Minibinder design against a NifU C-terminal domain-containing protein

The target was the NIF system FeS cluster assembly NifU C-terminal domain-containing protein from Bacteria candidate phyla.

Target sequence: MAGKKTTNKKTDFLKLSIDDQVEAVHNALSDEVYPQLEMHGGGMEIMDIEGTDVLIRYYGACGHCPISESITLPFIEETLQKKVDSKIKVVIV

Starting binder sequence: EREEMEEMMEEMERYMERARRYLEEMARDGDDDDDDVRELRYLYDQMQQALQNARNPQEFKQTYRAIINSGKLSYLLFRLRRRLRR

Structure prediction before any mutation:
């Protein structure tokens, strides 16, 4: 169960196995990010995880829109930082 | 509109090619009795049926959303990819 003295401690993403890392990222994206991308005619795929860098590609409308970098990417990154680990950065490959 | 549908079909075909390659390697290694492999085969069959019935765009898009937009297939492929790197 949750402990109060751990509120300043974040889960250390780097200490998770790669299987746990991708599961955490996938679960965090499934609730809000994937549906939002679908609503806008696009989607994304997790291509790899390198340290705290989550490498993604867009497909569909999201891959061709300049707004993707100014609005969509910060949305994805902030979601992962909030739900998984504050050190996560999202990189488009 | 036709161009959008063609793009979705092309993306599904790319995913199917990756899935087929994984399934062939897993079968070669005798890993056919795993939950993830059975799920991948099921998703592959669903995508194949959707492409064969592409003249029904609503049904195709439903499958595309459920398998590709959901991240279900890409997550499964990522998990299985690690087992093939040995």
């Amino acid at each position: 169960m949750a402990g109060k003295k751990t509120t300043n401690k974040k889960t250390d993403f780097l200490k998770l196995s790669i299987d746990d890392q991708v599961e955490a990222v996938h679960n965090a994206l499934s609730d809000e990010v994937y549906p939002q991308l679908e609503m806008h005619g696009g989607g994304m795929e997790i291509m790899d995880i390198e340290g705290t860098d989550v490498l993604i590609r867009y497909y569909g409308a999201c891959g061709h829109c300049p707004i993707s970098e100014s609005i969509t990417l910060p949305f994805i990154e902030e979601t992962l930082q909030k739900k998984v680990d504050s050190k996560i950065k999202v990189v488009i490959v | 509109e036709r161009e959008e549908m063609e793009e979705m079909m092309e993306e599904m075909e790319r995913y199917m090619e990756r899935a087929r390659r994984y399934l062939e390697e897993m079968a070669r290694d005798g890993d056919d009795d795993d939950d993830d492999v059975r799920e991948l085969r099921y998703l592959y069959d669903q995508m194949q049926q959707a492409l064969q019935n592409a003249r029904n765009p609503q049904e195709f898009k439903q499958t595309y959303r459920a398998i590709i937009n959901s991240g279900k297939l890409s997550y499964l492929l990522f998990r299985l990819r690690r087992r093939l790197r040995r």

All structures and binding outcomes below were computed, and none was tested by experiment.

1. E3R with R79L was predicted to have essentially no effect on binding relative to the starting design, the initial reference (the best design so far). Binder position 3 made no steady target contact with either side chain. R79, on helix 4, had none either, whereas L79 rested against target D19. Elsewhere, binder Y64 lost contact with target Y59. Neither edit was kept.

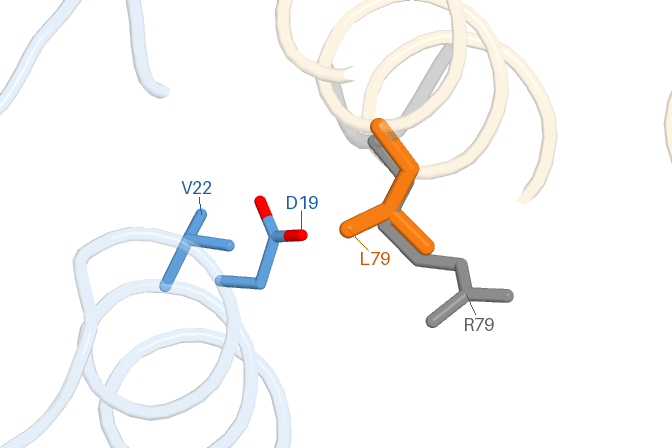
R79L beside target D19 and V22, with the old side chain gray, the new one orange and target residues blue. Here and below, any dashes link polar atoms that lie close in one sampled model; the text goes by what most predictions agree on, which may be fewer bonds.

2. Carrying Y64W, R65N, N69Y and R81N, the binder formed a far weaker predicted interaction than the reference and could not be placed reliably. On helix 3, Y64 had touched target Y59, R65 had formed a salt bridge with target E38, and N69 had hydrogen-bonded to target Y59 and the G42 backbone. On helix 4, R81 had paired with target D48. Lost charge pairs and added aromatic bulk were both plausible causes.

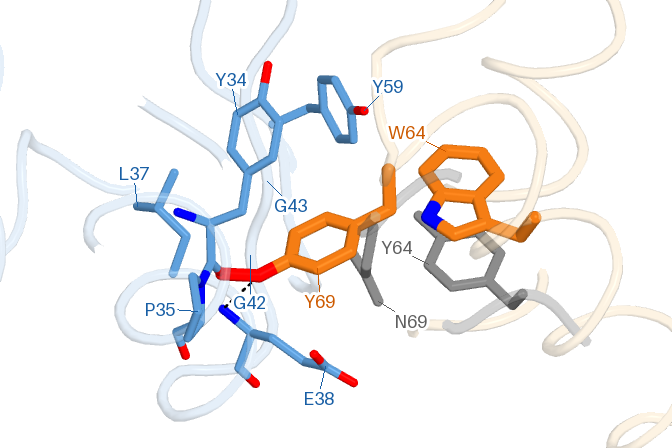
N69Y and Y64W near target E38, G42 and Y59.

3. Benchmarked against the reference, the Y64F and R81N variant ranked lower for predicted binding. F64 preserved the ring contact with target Y59. The short, neutral N81 lost both the salt bridge to target D48 and the hydrogen bond to the target M47 backbone. This pointed to R81N as the likelier cause, although it was not tested alone.

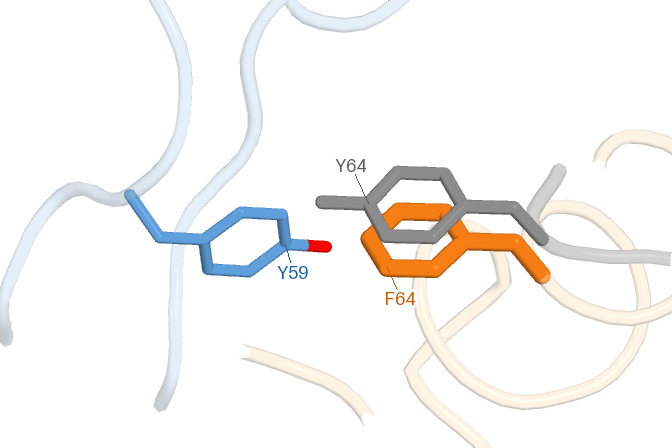
Y64F beside target Y59.

4. R18Y, R65H, I68N and R82L together were predicted to weaken binding greatly, and no dependable complex emerged. Binder R18, R65 and R82 had formed salt bridges with target E45, E38 and D19, respectively, while binder I68 had lain against target Y59. Stripping positive charge from a face opposite acidic residues probably hurt, as might putting a polar amide against the tyrosine ring.

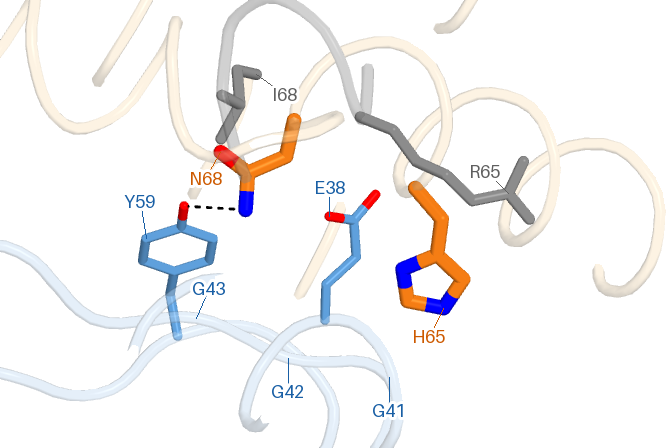
I68N and R65H near target E38 and Y59.

5. With R18E and F78W, the modelled interaction was far weaker than that of the reference, and its geometry was uncertain. R18E, on helix 1, put a negative charge where arginine had paired with target E45. F78, on helix 4, had sat among target I18, V22, M47 and D48, where tryptophan might have been too large. Repulsion and crowding could not be told apart.

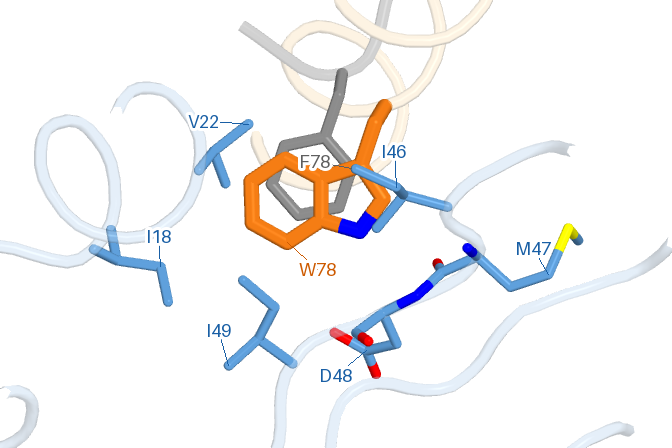
F78W among target I18, V22, M47 and D48.

6. Against the reference, the Y15N and F78V variant ranked higher for predicted binding. On helix 1, Y15 had hydrogen-bonded to target E45, which N15 only grazed. V78 retained target V22 and M47, gave up I18 and D48, and reached I46. Binder R18 gained contact with target M47, and binder R79 formed a salt bridge with target D19.

There were costs: binder R14 approached the like-charged target R57, binder Y64 lost its hold on target Y59, and binder N69 and R81 lost hydrogen bonds to the target backbone. The smaller side chains may have let the helices settle more favorably, though neither edit was isolated. This candidate became the reference.

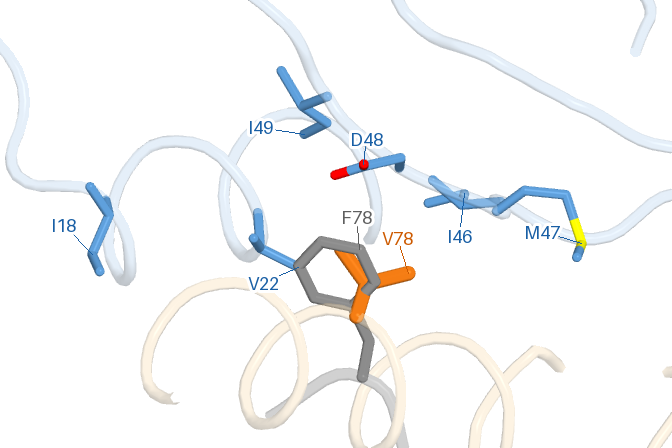
F78V among target I18, V22, I46 and M47.

7. E11L, N15Q, S70T and Y75P were predicted to weaken binding sharply, leaving no trustworthy placement. Binder E11 had paired with target R57, while N15 and S70 had only brushed the target. Binder Y75 had covered V22, E23 and H26 on a target helix. Proline removed that ring and tends to disrupt helices, making Y75P a natural suspect.

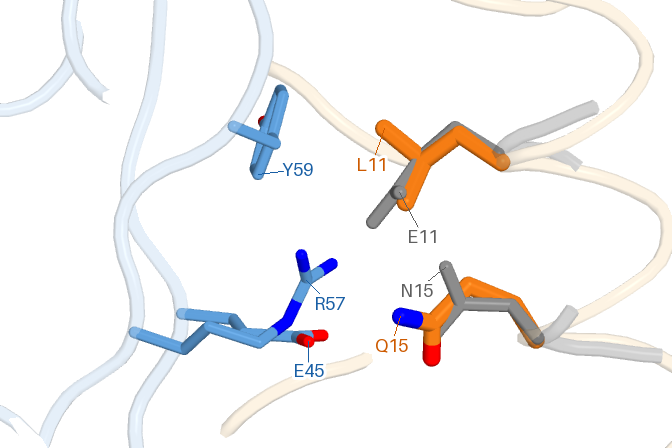
E11L and N15Q near target E45, R57 and Y59, with the variant overlaid on the earlier design's pose.

8. Bearing E11R, S74A, R81D and R86N, the binder had a much weaker computed interaction than the reference, with no reliable binding mode. The edits reversed the binder's side of two charge pairs, E11 with target R57 and R81 with target D48, so repulsion was a reasonable explanation. Binder S74 had also touched target E45, and the terminal R86 had touched target I18.

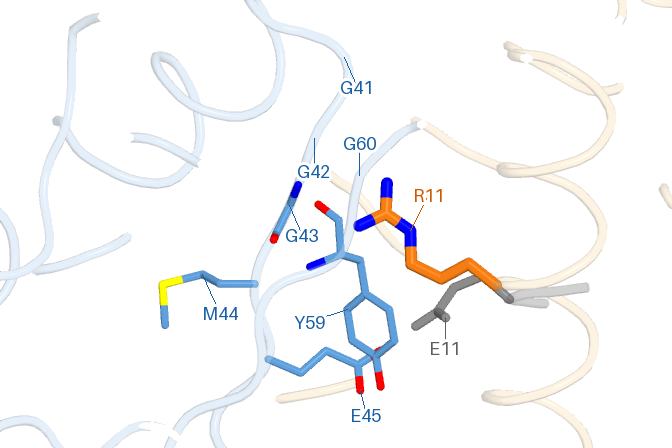
E11R near target E45, Y59 and G60.

9. Compared with the reference, the E11Q, S74Y, R81K and R83V variant ranked far lower for predicted binding, and its position was unresolved. Tyrosine may not have fitted where the small binder S74 met target E45. Q11 and V83 lacked the charges that had paired with target R57 and D19. K81 kept its charge, but this combination could not show whether lysine would serve opposite target D48.

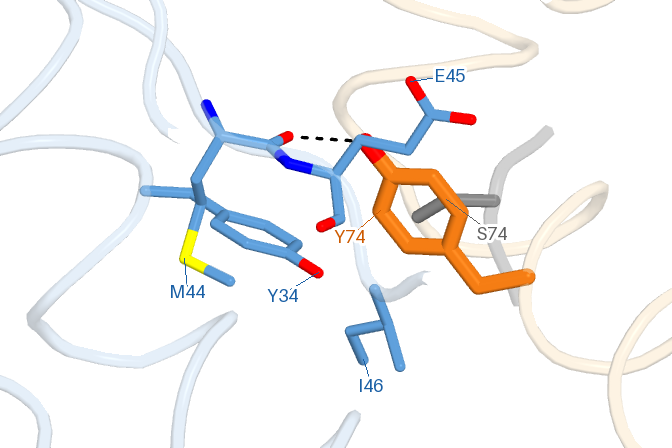
S74Y near target Y34, E45 and I46.

10. R14Q, G71N, Y75M and V78F were expected to weaken binding severely, and the model found no convincing arrangement. Binder R14 had formed a salt bridge with target E45, and G71, in a loop, had lightly touched target H26 and Y34. The candidate also removed the Y75 ring and restored bulk beside target V22 and M47. Phenylalanine 78 had been accommodated in the starting design, so it was not an obvious sole cause.

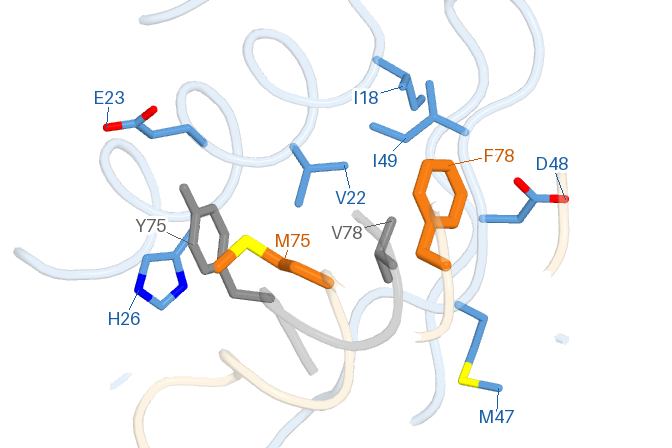
V78F and Y75M near target V22, E23, H26 and M47.

11. Carrying E11N, Y75L, V78I and R86I, the binder formed a far weaker predicted interaction than the reference. N11 kept target Y59 but lost the R57 salt bridge. L75 touched target D19 and V22, giving up E23 and H26. I78 gained target I18 and D48 while losing I46, and I86 made no steady contact.

Elsewhere, binder N15 and S74 gained hydrogen bonds, while binder I68 lost its backbone hydrogen bond with target Y59. Poorer coverage of the target helix may have contributed, but these mixed changes did not clearly explain so large a drop.

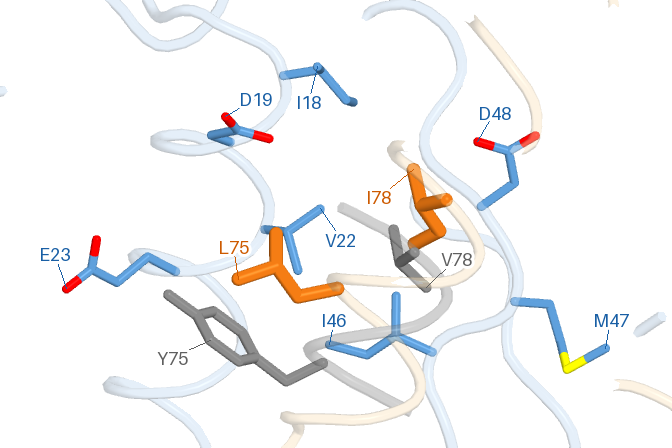
V78I and Y75L near target D19, V22, E23 and M47.

12. Benchmarked against the reference, the V78G and R79S variant ranked much lower for predicted binding and had no well-defined placement. Glycine removed the side chain that had met target V22, I46 and M47, and could also have loosened helix 4. Serine could not reproduce the salt bridge from R79 to target D19. The result suggested a limit to shrinking this part of the binder.

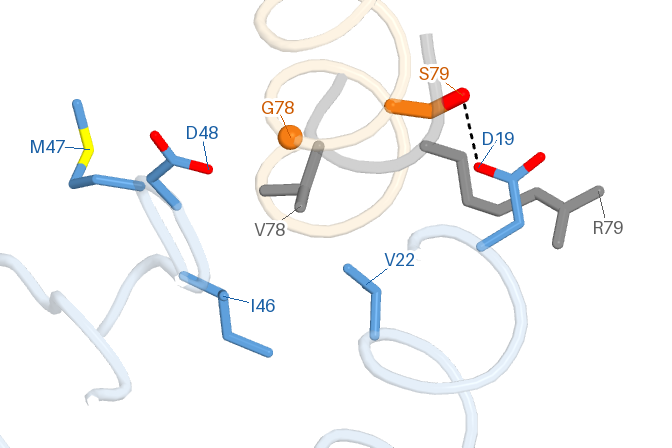
V78G and R79S near target D19, V22, I46 and M47.

13. N69E with R82Q was predicted to weaken binding greatly, with no credible complex. N69E introduced an acid beside target E38. In this reference, binder R82 lay along target I18 and I49 and hydrogen-bonded to their backbones and to Q21. Glutamine, shorter and uncharged, would probably struggle to maintain that network.

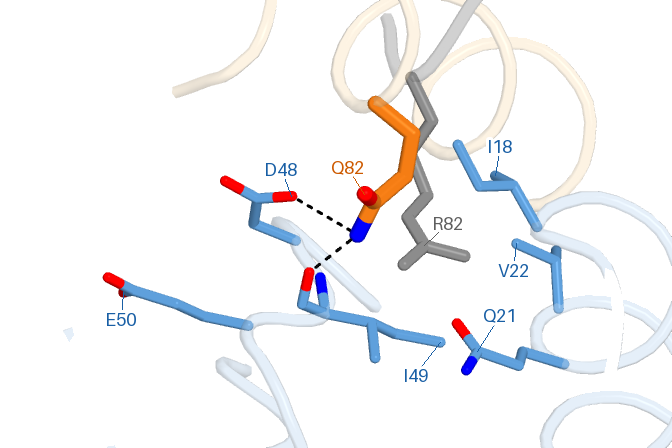
R82Q near target I18, Q21 and I49.

14. With E11A, N69D, R83S and R85F, the computed interaction was far weaker than that of the reference, and the binder's location was uncertain. D69 again introduced negative charge near target E38, a possible source of repulsion. A11 and S83 could not preserve the salt bridges to target R57 and D19. Binder R85 had only skimmed target D48.

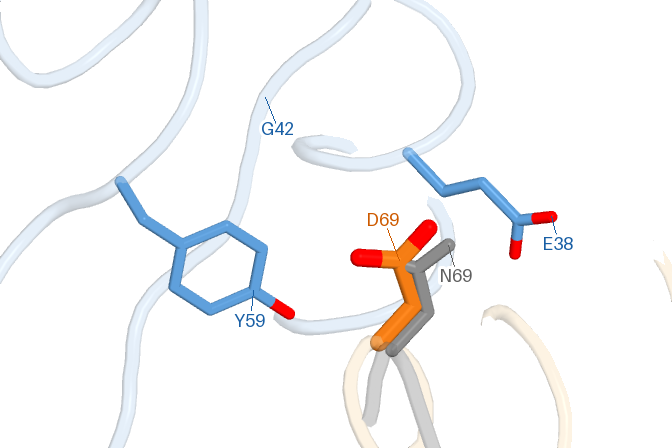
N69D near target E38, G42 and Y59, with the variant superposed on the earlier design's pose.

15. Relative to the reference, the I68W and R82Y variant ranked far lower for predicted binding and could not be positioned with confidence. Binder I68 had fitted against target Y59, where tryptophan might have caused crowding. Tyrosine at 82 lacked the flexible chain and multiple hydrogen-bond donors with which arginine had engaged target I18, Q21 and I49.

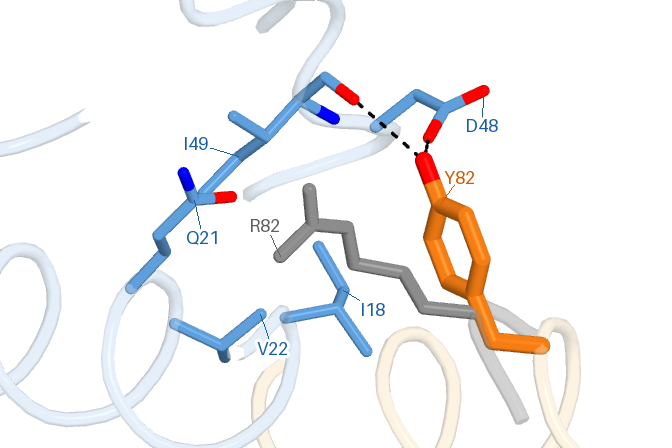
R82Y near target I18, Q21 and I49.

16. Y75H with R81H was predicted to weaken binding, and the binder adopted a different pose. H75 touched target M47 instead of V22, E23 and H26. H81 left target D48, hydrogen-bonding to D53 and resting against L55 and V91. Shorter and mostly neutral, histidine apparently could not sustain the original arrangement at one or both positions.

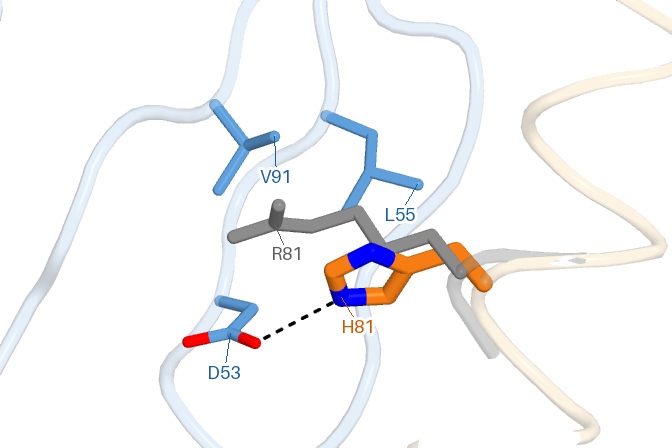
R81H near target D53, L55 and V91, with the old binder overlaid on the new pose.

17. Carrying E11V, Y64F, N69S and R86Q, the binder formed a stronger predicted interaction than the reference. V11 kept contact with target Y59, losing the salt bridge to R57 but also the unfavorable proximity of an acid to E45. F64 met target Y59 more fully than Y64 had. S69 kept the hydrogen bond to target Y59 and released E38, while Q86 still touched target I18.

Binder N15 gained a hydrogen bond to target E45 and V78 reached target D48, although I68 lost its backbone hydrogen bond with target Y59. A better nonpolar fit around Y59 was a plausible explanation. Charge removal alone was not enough to account for it, since other candidates with a neutral residue 11 had fared badly. All four edits entered the new reference, with no individual credit established.

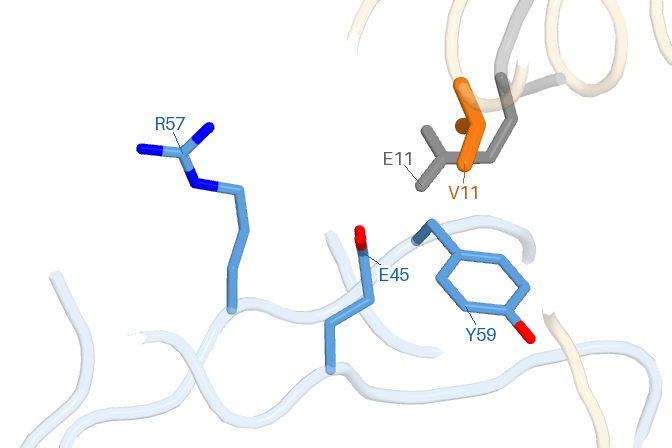
E11V near target E45, R57 and Y59.

18. Benchmarked against this reference, the D32P and R79L variant ranked about equally for predicted binding. Binder position 32, in a loop, made no steady target contact before or after. L79 touched target D19 but gave up the salt bridge and the contact with V22. Binder R81 and R82 also lost some contact with target D48 and I18, respectively. As in candidate 1, arginine at 79 appeared dispensable. The reference was unchanged.

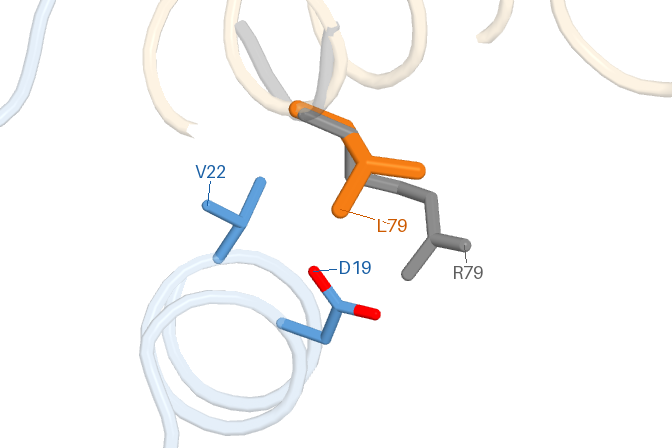
R79L beside target D19 and V22.

19. V11Y, S70K, S74G and R83K were predicted to weaken binding substantially. Y11 kept target Y59 and hydrogen-bonded to target E45, but binder R14 lost its own salt bridge to E45, suggesting competition. K70 stayed peripheral, G74 only grazed target E45 and I46, and K83 lost the pairing with target D19 despite its charge. Binder V78 also lost target D48, and R82 its hydrogen bond to target Q21. The edits were discarded.

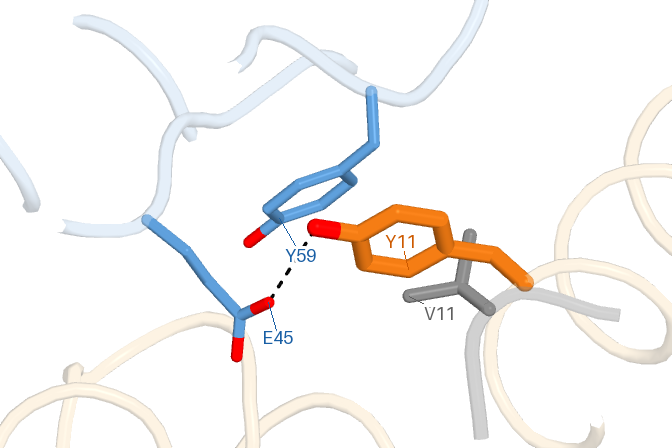
V11Y beside target E45 and Y59.

The best design was candidate 17, carrying E11V, Y15N, Y64F, N69S, F78V and R86Q. Its predicted binding was far better than that of the start, and its interface was modelled with confidence.

Final binder sequence: EREEMEEMMEVMERNMERARRYLEEMARDGDDDDDDVRELRYLYDQMQQALQNARNPQEFKQTFRAIISSGKLSYLLVRLRRRLRQ

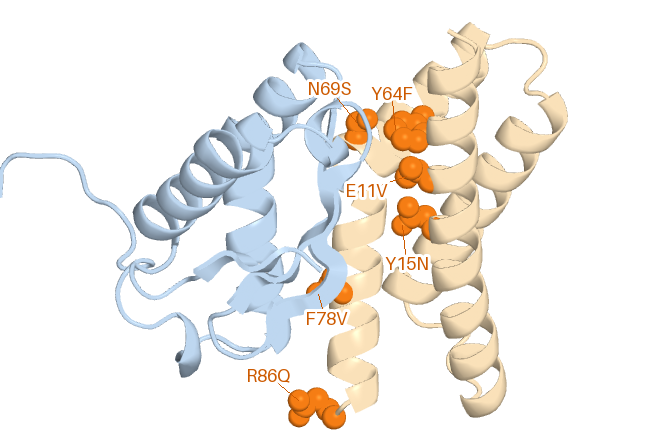
The final complex, with the target pale blue, the binder pale orange and side chains that differ from the start as orange spheres.

The predictions favored two nonpolar contact regions bordered by positive charge, though grouped edits left individual preferences tentative. Around target Y59, they favored compact V11 and I68, aromatic F64 and a small hydrogen-bonding S69. On binder helix 4, they favored valine at 78 against target V22, I46 and M47, and tyrosine at 75 across target V22, E23 and H26.

The target's acids were best matched by binder R14, N15 and the small S74 at E45, R65 at E38, R81 at D48 and R83 at D19. Binder R82 supplied reach and hydrogen bonds at target I18, Q21 and I49, while position 79 tolerated leucine. The predictions argued against acids at binder positions 18, 69 and 81, large rings at 11, 68 and 74, glycine or proline at helix 4 contacts, and replacing Y75, R81 or R82.